# Reshaping a minibinder against SinR

The target is the HTH-type transcriptional regulator SinR from Peptococcaceae bacterium CEB3.

Target sequence: MNNTIGQRLARLRDEKGLSQTALAELVGTTDKYINDIEHGRPGGIALLAKIAAVLDVPLEEVYRKGKKEGENMEKQTLIEINGCVETDLSHDQWLDKFIDWLESRGEYFNGGTKDITDEQE

Starting binder: QSARERLTRRLARQFDRMLETGDYEIFRDFSEDELYRFFAEVFPNNPEAAEYFVRLFIRAIRRLRAQ

Co-folded model of the target and the binder:
Amino acid sequence: MNNTIGQRLARLRDEKGLSQTALAELVGTTDKYINDIEHGRPGGIALLAKIAAVLDVPLEEVYRKGKKEGENMEKQTLIEINGCVETDLSHDQWLDKFIDWLESRGEYFNGGTKDITDEQE
Amino acid sequence: QSARERLTRRLARQFDRMLETGDYEIFRDFSEDELYRFFAEVFPNNPEAAEYFVRLFIRAIRRLRAQ
Repeated sequence: MNNTIGQRLARLRDEKGLSQTALAELVGTTDKYINDIEHGRPGGIALLAKIAAVLDVPLEEVYRKGKKEGENMEKQTLIEINGCVETDLSHDQWLDKFIDWLESRGEYFNGGTKDITDEQE
Repeated sequence: QSARERLTRRLARQFDRMLETGDYEIFRDFSEDELYRFFAEVFPNNPEAAEYFVRLFIRAIRRLRAQ
């Protein structure tokens, strides 16, 4: 069981030569809370971000995205979009509006967009 | 004090890097309120940095969900 978030934190902290007390002081918490997190208490993502910054590791090393957040990937209707959009907006401006509209409907676009102005010929 | 300033700079660099590389999947399911609370908690003495990153991450998450 060396793959728990708490065990990984303890290992990384020890590799940096930091005591639990020293880490707690650097991130603005108590050494008890650090110890609890290392032993399985869920840490808040903001505290874990501070810990990751102190330990000089990506946040993903100390925060397991649970993939259990996997939504139902099956949509009732799936629409494929092929074609180009002609607009007086920039690519980013247009995309922001498109995403805003979809989100207002609770919908998602699972594709990419790119500016193909130079490819119009 | 000085250590806190270094932590703040390291946090800002990490968030900038996430935005540059697209490595922000961990925030996919955050609401805008959760993002505001997160960045306010991370930058408690620098509301300008908190607001800056909140705005950028809201946009980044919207784009992530559109993929």

All structures and binding outcomes here are computed predictions, so experiments might tell a different story.

## The binder's aromatic patch and its surroundings

Round 1. Binder F30 rests against target I45, while binder R63 has no lasting contact. How does F30->N + R63->I compare with the start?

Result: It ranks worse, and the starting design remains the current lead. No reliable binding pose emerges. Polar asparagine may cover target I45 less well than a phenyl ring, though neither swap is tested alone.

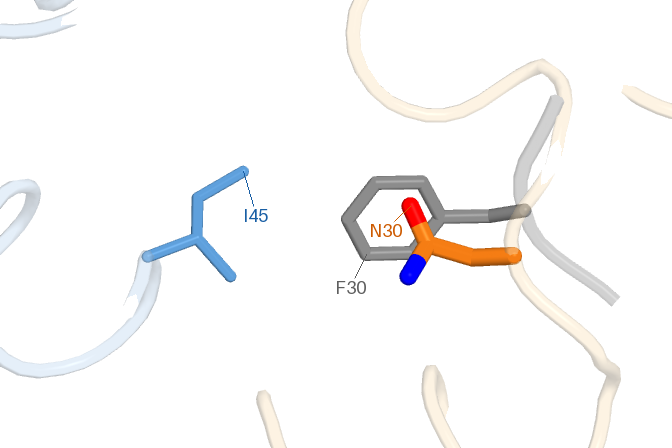
F30->N beside target I45, with the old side chain gray, the new one orange and the target blue. Each close-up shows one of several predicted models, with close polar atoms joined by dashes; the text goes by what most predictions agree on, which may be fewer bonds.

Round 2. Binder Q14 touches target A53 and hydrogen-bonds to the V57 backbone, and binder F38 covers target I45, A46 and A49. Binder E25 grazes target K65, and binder R65 has no steady partner. What does Q14->K + E25->D + F38->Y + R65->L do?

Result: It gives a far poorer predicted binder, with no dependable pose. Tyrosine's hydroxyl may suit the nonpolar patch badly, but any of the four swaps could contribute.

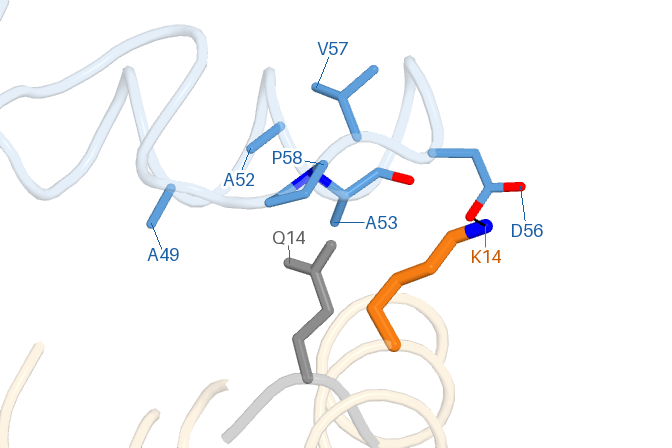
Q14->K near target A53, D56 and V57.

Round 3. Binder A3 brushes target L26, and binder P44 sits in a loop without a steady partner. How does A3->P + P44->E fare?

Result: The pair ranks better and becomes the current lead. Binder P3 still only brushes target L26, while binder E44 forms a salt bridge with target K50. That charge pairing plausibly helps, even though binder R10 loses its bridge to target D56.

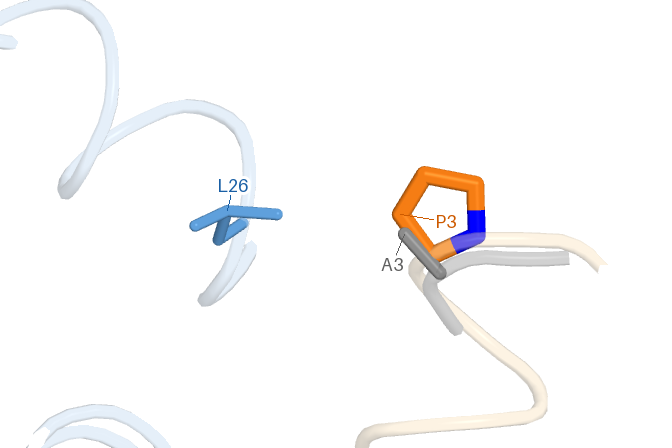
A3->P next to target L26.

## Contacts around target A53 and L59

Round 4. Binder R10 lies against target A53 and hydrogen-bonds to its backbone. Binder E41 touches target A46 and makes a backbone hydrogen bond with K50. What follows from R10->M + E41->W?

Result: The design ranks far worse and cannot be placed with confidence. Methionine cannot supply arginine's hydrogen bond, and tryptophan may crowd target A46; either could matter.

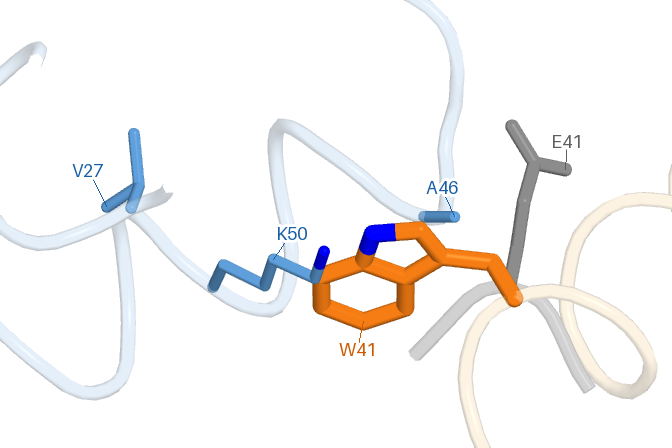
E41->W overlaid on the earlier pose, near target V27, A46 and K50.

Round 5. Binder Q14 bonds to the target's V57 backbone, and binder I26, in helix 2, meets target L59. Where does Q14->T + I26->K rank?

Result: Far worse than the current lead, with no trustworthy pose. Threonine may be too short to reach the backbone, and lysine would bring a charge to a hydrophobic contact.

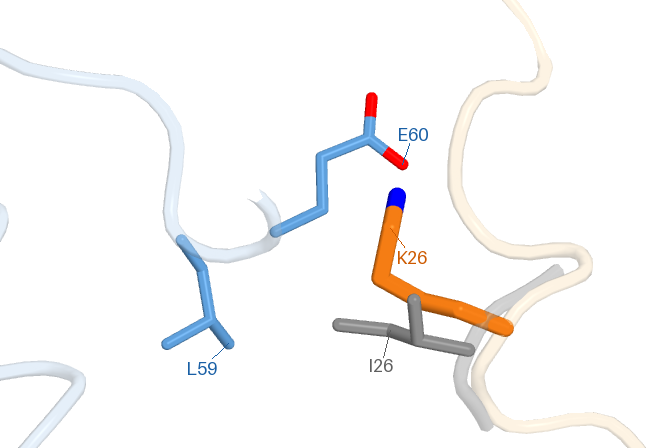
I26->K overlaid on the earlier pose, beside target L59 and E60.

Round 6. In binder helix 1, L11 sits against target A49, K50 and A53, and binder M18 touches target L59. What is the effect of L11->F + M18->S?

Result: This is a much poorer predicted binder, and its placement is uncertain. A rigid ring may not fit where leucine does, while serine offers little to cover target L59.

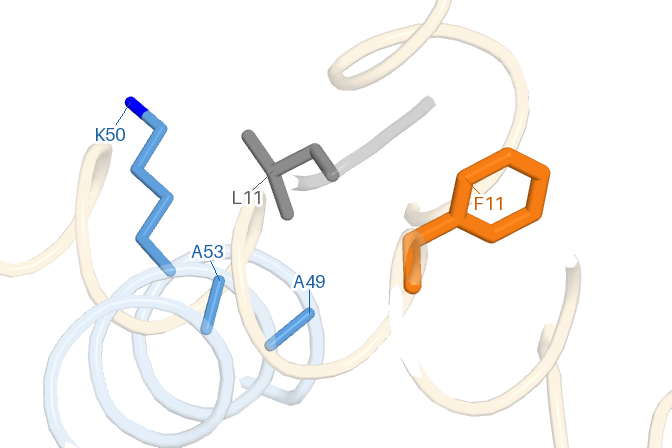
L11->F overlaid on the earlier pose, facing target A49, K50 and A53.

Round 7. Binder R10 holds target A53 through packing and a hydrogen bond, and binder I26 leans on target L59. How does R10->H + I26->T compare?

Result: It ranks far worse, and no convincing complex is modelled. Both replacements are smaller and may fall short of their partners, with threonine also adding polarity beside a leucine.

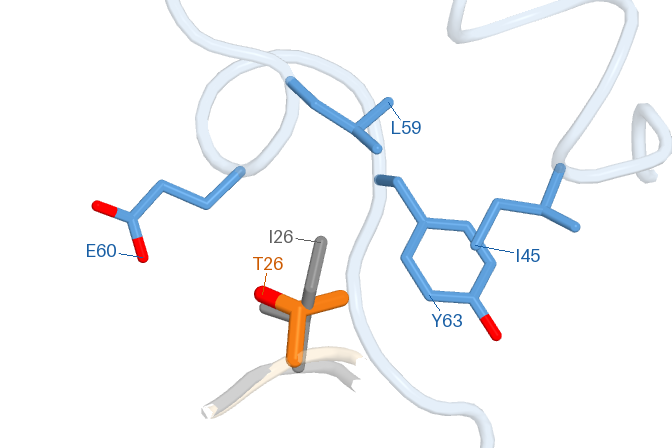
I26->T overlaid on the earlier pose, among target I45, L59, E60 and Y63.

Round 8. Binder Q14 still contacts target A53 and the V57 backbone, whereas binder loop residue D23 has no regular contact. What happens with Q14->H + D23->S?

Result: A better predicted binder emerges and takes over as the current lead. Binder H14 gives up the hydrogen bond but nestles among target A52, A53, P58 and L59, while binder S23 skims target E60. The ring's broader packing is a likely contributor. Elsewhere, binder L7 reaches target V27, and binder R17 forms a salt bridge with target D56. In exchange, binder R10 loses its hydrogen bond to target A53, and binder L11 and M18 release target A49 and L59, respectively.

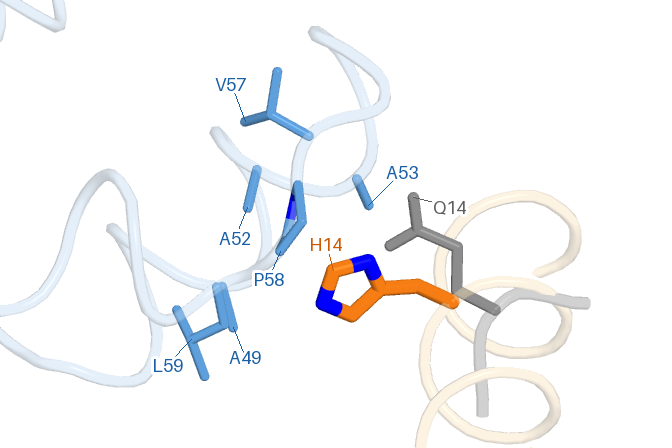
Q14->H among target A52, A53, P58 and L59.

## Binder helices 1 and 3

Round 9. Binder L11 meets target K50 and A53, and binder E25 grazes target K65. Binder F30 and F38 share target I45, with the latter ring also covering A46 and A49. How does L11->F + E25->G + F30->L + F38->L do?

Result: The combination ranks far worse and has no reliable pose. The three nonpolar positions stay nonpolar, so shape may matter as well as hydrophobicity. Glycine could also loosen helix 2.

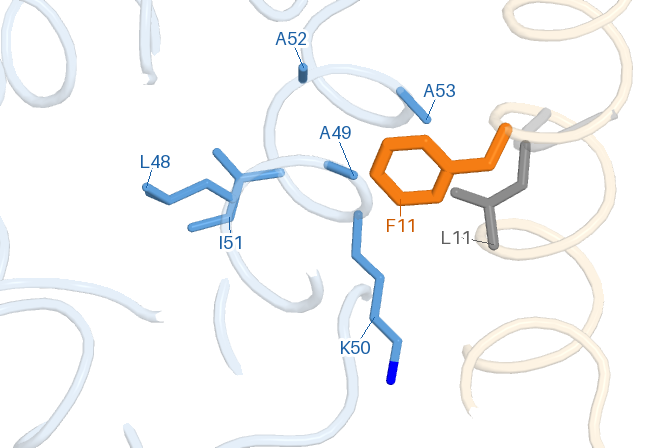
L11->F overlaid on the earlier pose, along target L48 to A53.

Round 10. Binder R10 now touches target A53 and hydrogen-bonds to the V54 backbone. Binder Y36 and I58 lack steady contacts. What does R10->L + Y36->R + I58->R bring?

Result: It ranks better, and all three swaps carry forward. Binder L10 lies against target A53 and V54, binder M18 regains target L59, and neither new arginine finds a lasting partner. Leucine plausibly suits this nonpolar spot, though indirect help from the arginines cannot be excluded. The hydrogen bond from position 10 appears dispensable.

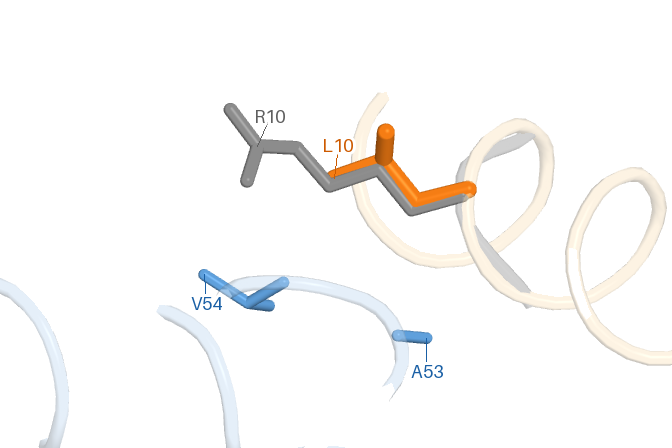
R10->L beside target A53 and V54, with the old binder overlaid on the new pose.

Round 11. Binder F38 spans target I45, A46 and A49. Binder E41 now touches target A46 and N110 and hydrogen-bonds to the G111 backbone. Where does F38->A + E41->L land?

Result: It is a poorer predicted binder than the current lead. Binder A38 keeps only target I45, and binder L41 shifts to target L78, with a backbone hydrogen bond to N110. Binder L11 and F15 pick up target A49, and binder F30 gains target Y63, but binder L10 leaves target A53. These rearrangements may not replace the ring's broad coverage.

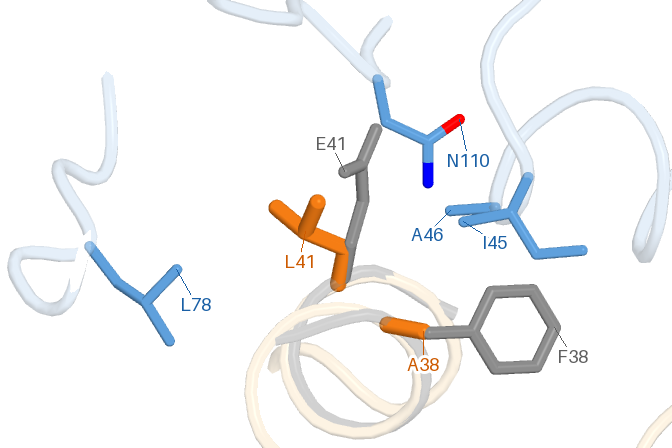
F38->A + E41->L near target I45, A46, L78 and N110, with the old binder overlaid on the new pose.

Round 12. Binder L7 lies along target K50, and binder E41 contacts target A46, N110 and G111. What comes of L7->E + E41->I?

Result: The variant ranks far worse. Binder E7 only grazes target L26 and K50, and binder I41 keeps target A46 and N110 without the hydrogen bond. Binder I26 gains target Y63, but binder L11 loses target A53 and binder E44 loses its salt bridge. Target K50 may prefer nonpolar support along its side chain to a second nearby acid, although the swap at 41 could share the blame.

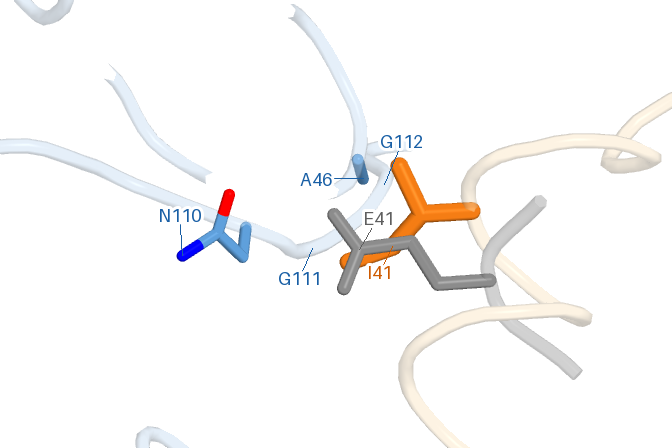
E41->I near target A46, N110, G111 and G112.

## The interface rim and the binder's outer surface

Round 13. Binder F27 lightly contacts target I45 and L59, and binder D29 has no steady partner. Binder F38 covers target I45, A46 and A49, while binder E41 meets target A46, N110 and G111. How does F27->R + D29->Y + F38->M + E41->S fare?

Result: It is a far poorer predicted binder, without a credible pose. Removing two rings near target I45 may undermine that patch, though the four swaps cannot be separated.

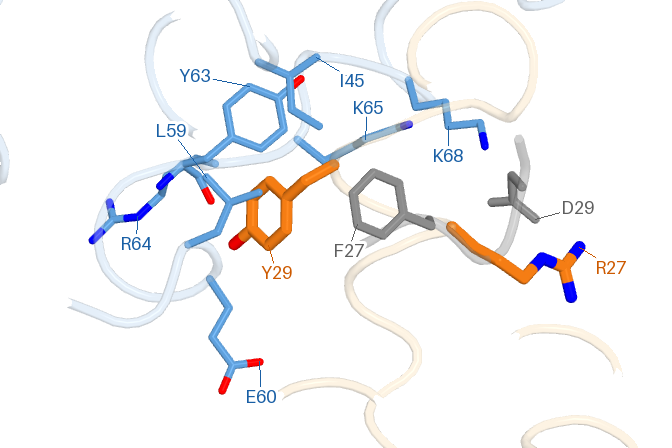
F27->R + D29->Y overlaid on the earlier pose, near target I45, L59, Y63 and K68.

Round 14. Binder H14 fits among target A52, A53, P58 and L59, and binder E44 pairs with target K50. Binder R4 sits near the like charge of target K114, and binder R37 skims target L78. What does R4->Q + H14->R + R37->Q + E44->P do?

Result: It ranks worse, so the current lead stays. Binder R14 touches target A53, forms a salt bridge with D56 and hydrogen-bonds to the V57 backbone. Binder Q4, Q37 and P44 have no steady contacts, binder R17 loses target D56, and binder L10 loses target V54. The new bridge seems merely to replace an old one, while the histidine packing and the bridge to target K50 disappear.

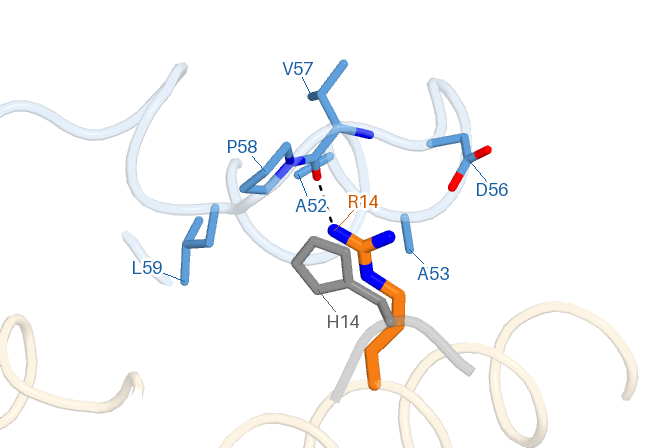
H14->R near target A53, D56, V57 and P58.

Round 15. Binder F27 just reaches target I45 and L59, and binder loop residue D29 makes no stable contact. How does F27->E + D29->T compare?

Result: The pair ranks far worse, leaving the pose unresolved. Such light contacts hardly explain the drop. The ring may support the binder's own fold, or a charge may be unwelcome beside these nonpolar residues.

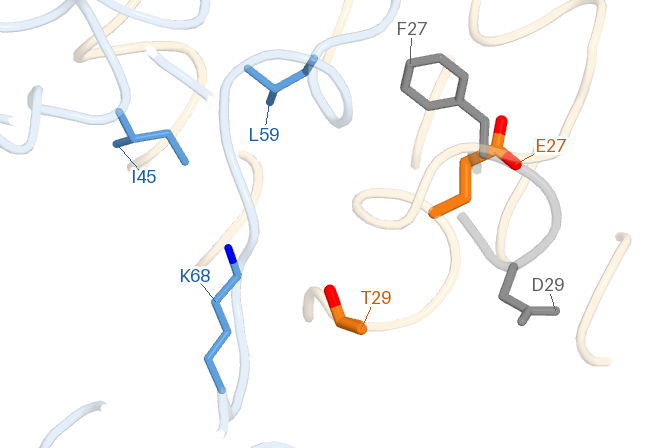
F27->E + D29->T near target I45, L59 and K68.

Round 16. Binder R6 in helix 1 and E51, R59 and I61 in helix 4 all lack steady target contacts. What is the effect of R6->I + E51->R + R59->P + I61->V?

Result: The design is a better predicted binder and becomes the current lead. None of the new residues steadily touches the target, so contacts do not explain the gain.

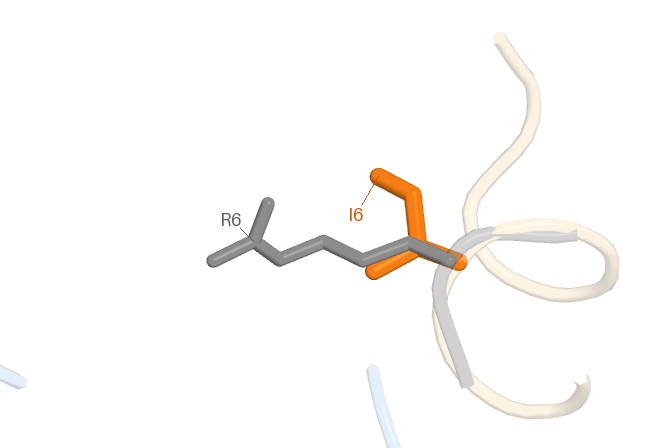
R6->I, with no target residue close enough to draw.

## The whole interface

The best design comes from round 16 and also carries the swaps from rounds 3, 8 and 10. It ranks far better than the start, and its interface is predicted with confidence.

Final binder: QSPREILTRLLARHFDRMLETGSYEIFRDFSEDELRRFFAEVFENNPEAARYFVRLFRPAVRRLRAQ

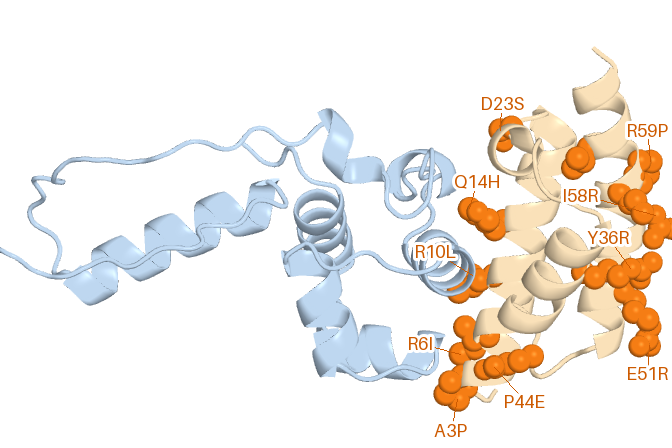
The final complex, with the target pale blue, the binder pale orange and side chains that differ from the start as orange spheres.

The predictions favor a mostly nonpolar binding face. In helix 1, that means leucines at binder 7, 10 and 11 against target V27, K50, A53 and V54, plus histidine at 14 among target A52, A53, P58 and L59. Binder M18 and I26 cover target L59, while binder F30, F38, E41 and V42 together cover target I45, A46 and A49. Two salt bridges complete the face: binder R17 with target D56, and binder E44 with target K50.

The predictions disfavor designs that put charge at binder 7, 26 or 27, enlarge L11 to phenylalanine, or replace F30, F38 or E41. Because every round combines swaps, these preferences describe recurring patterns and do not isolate the effect of any one residue.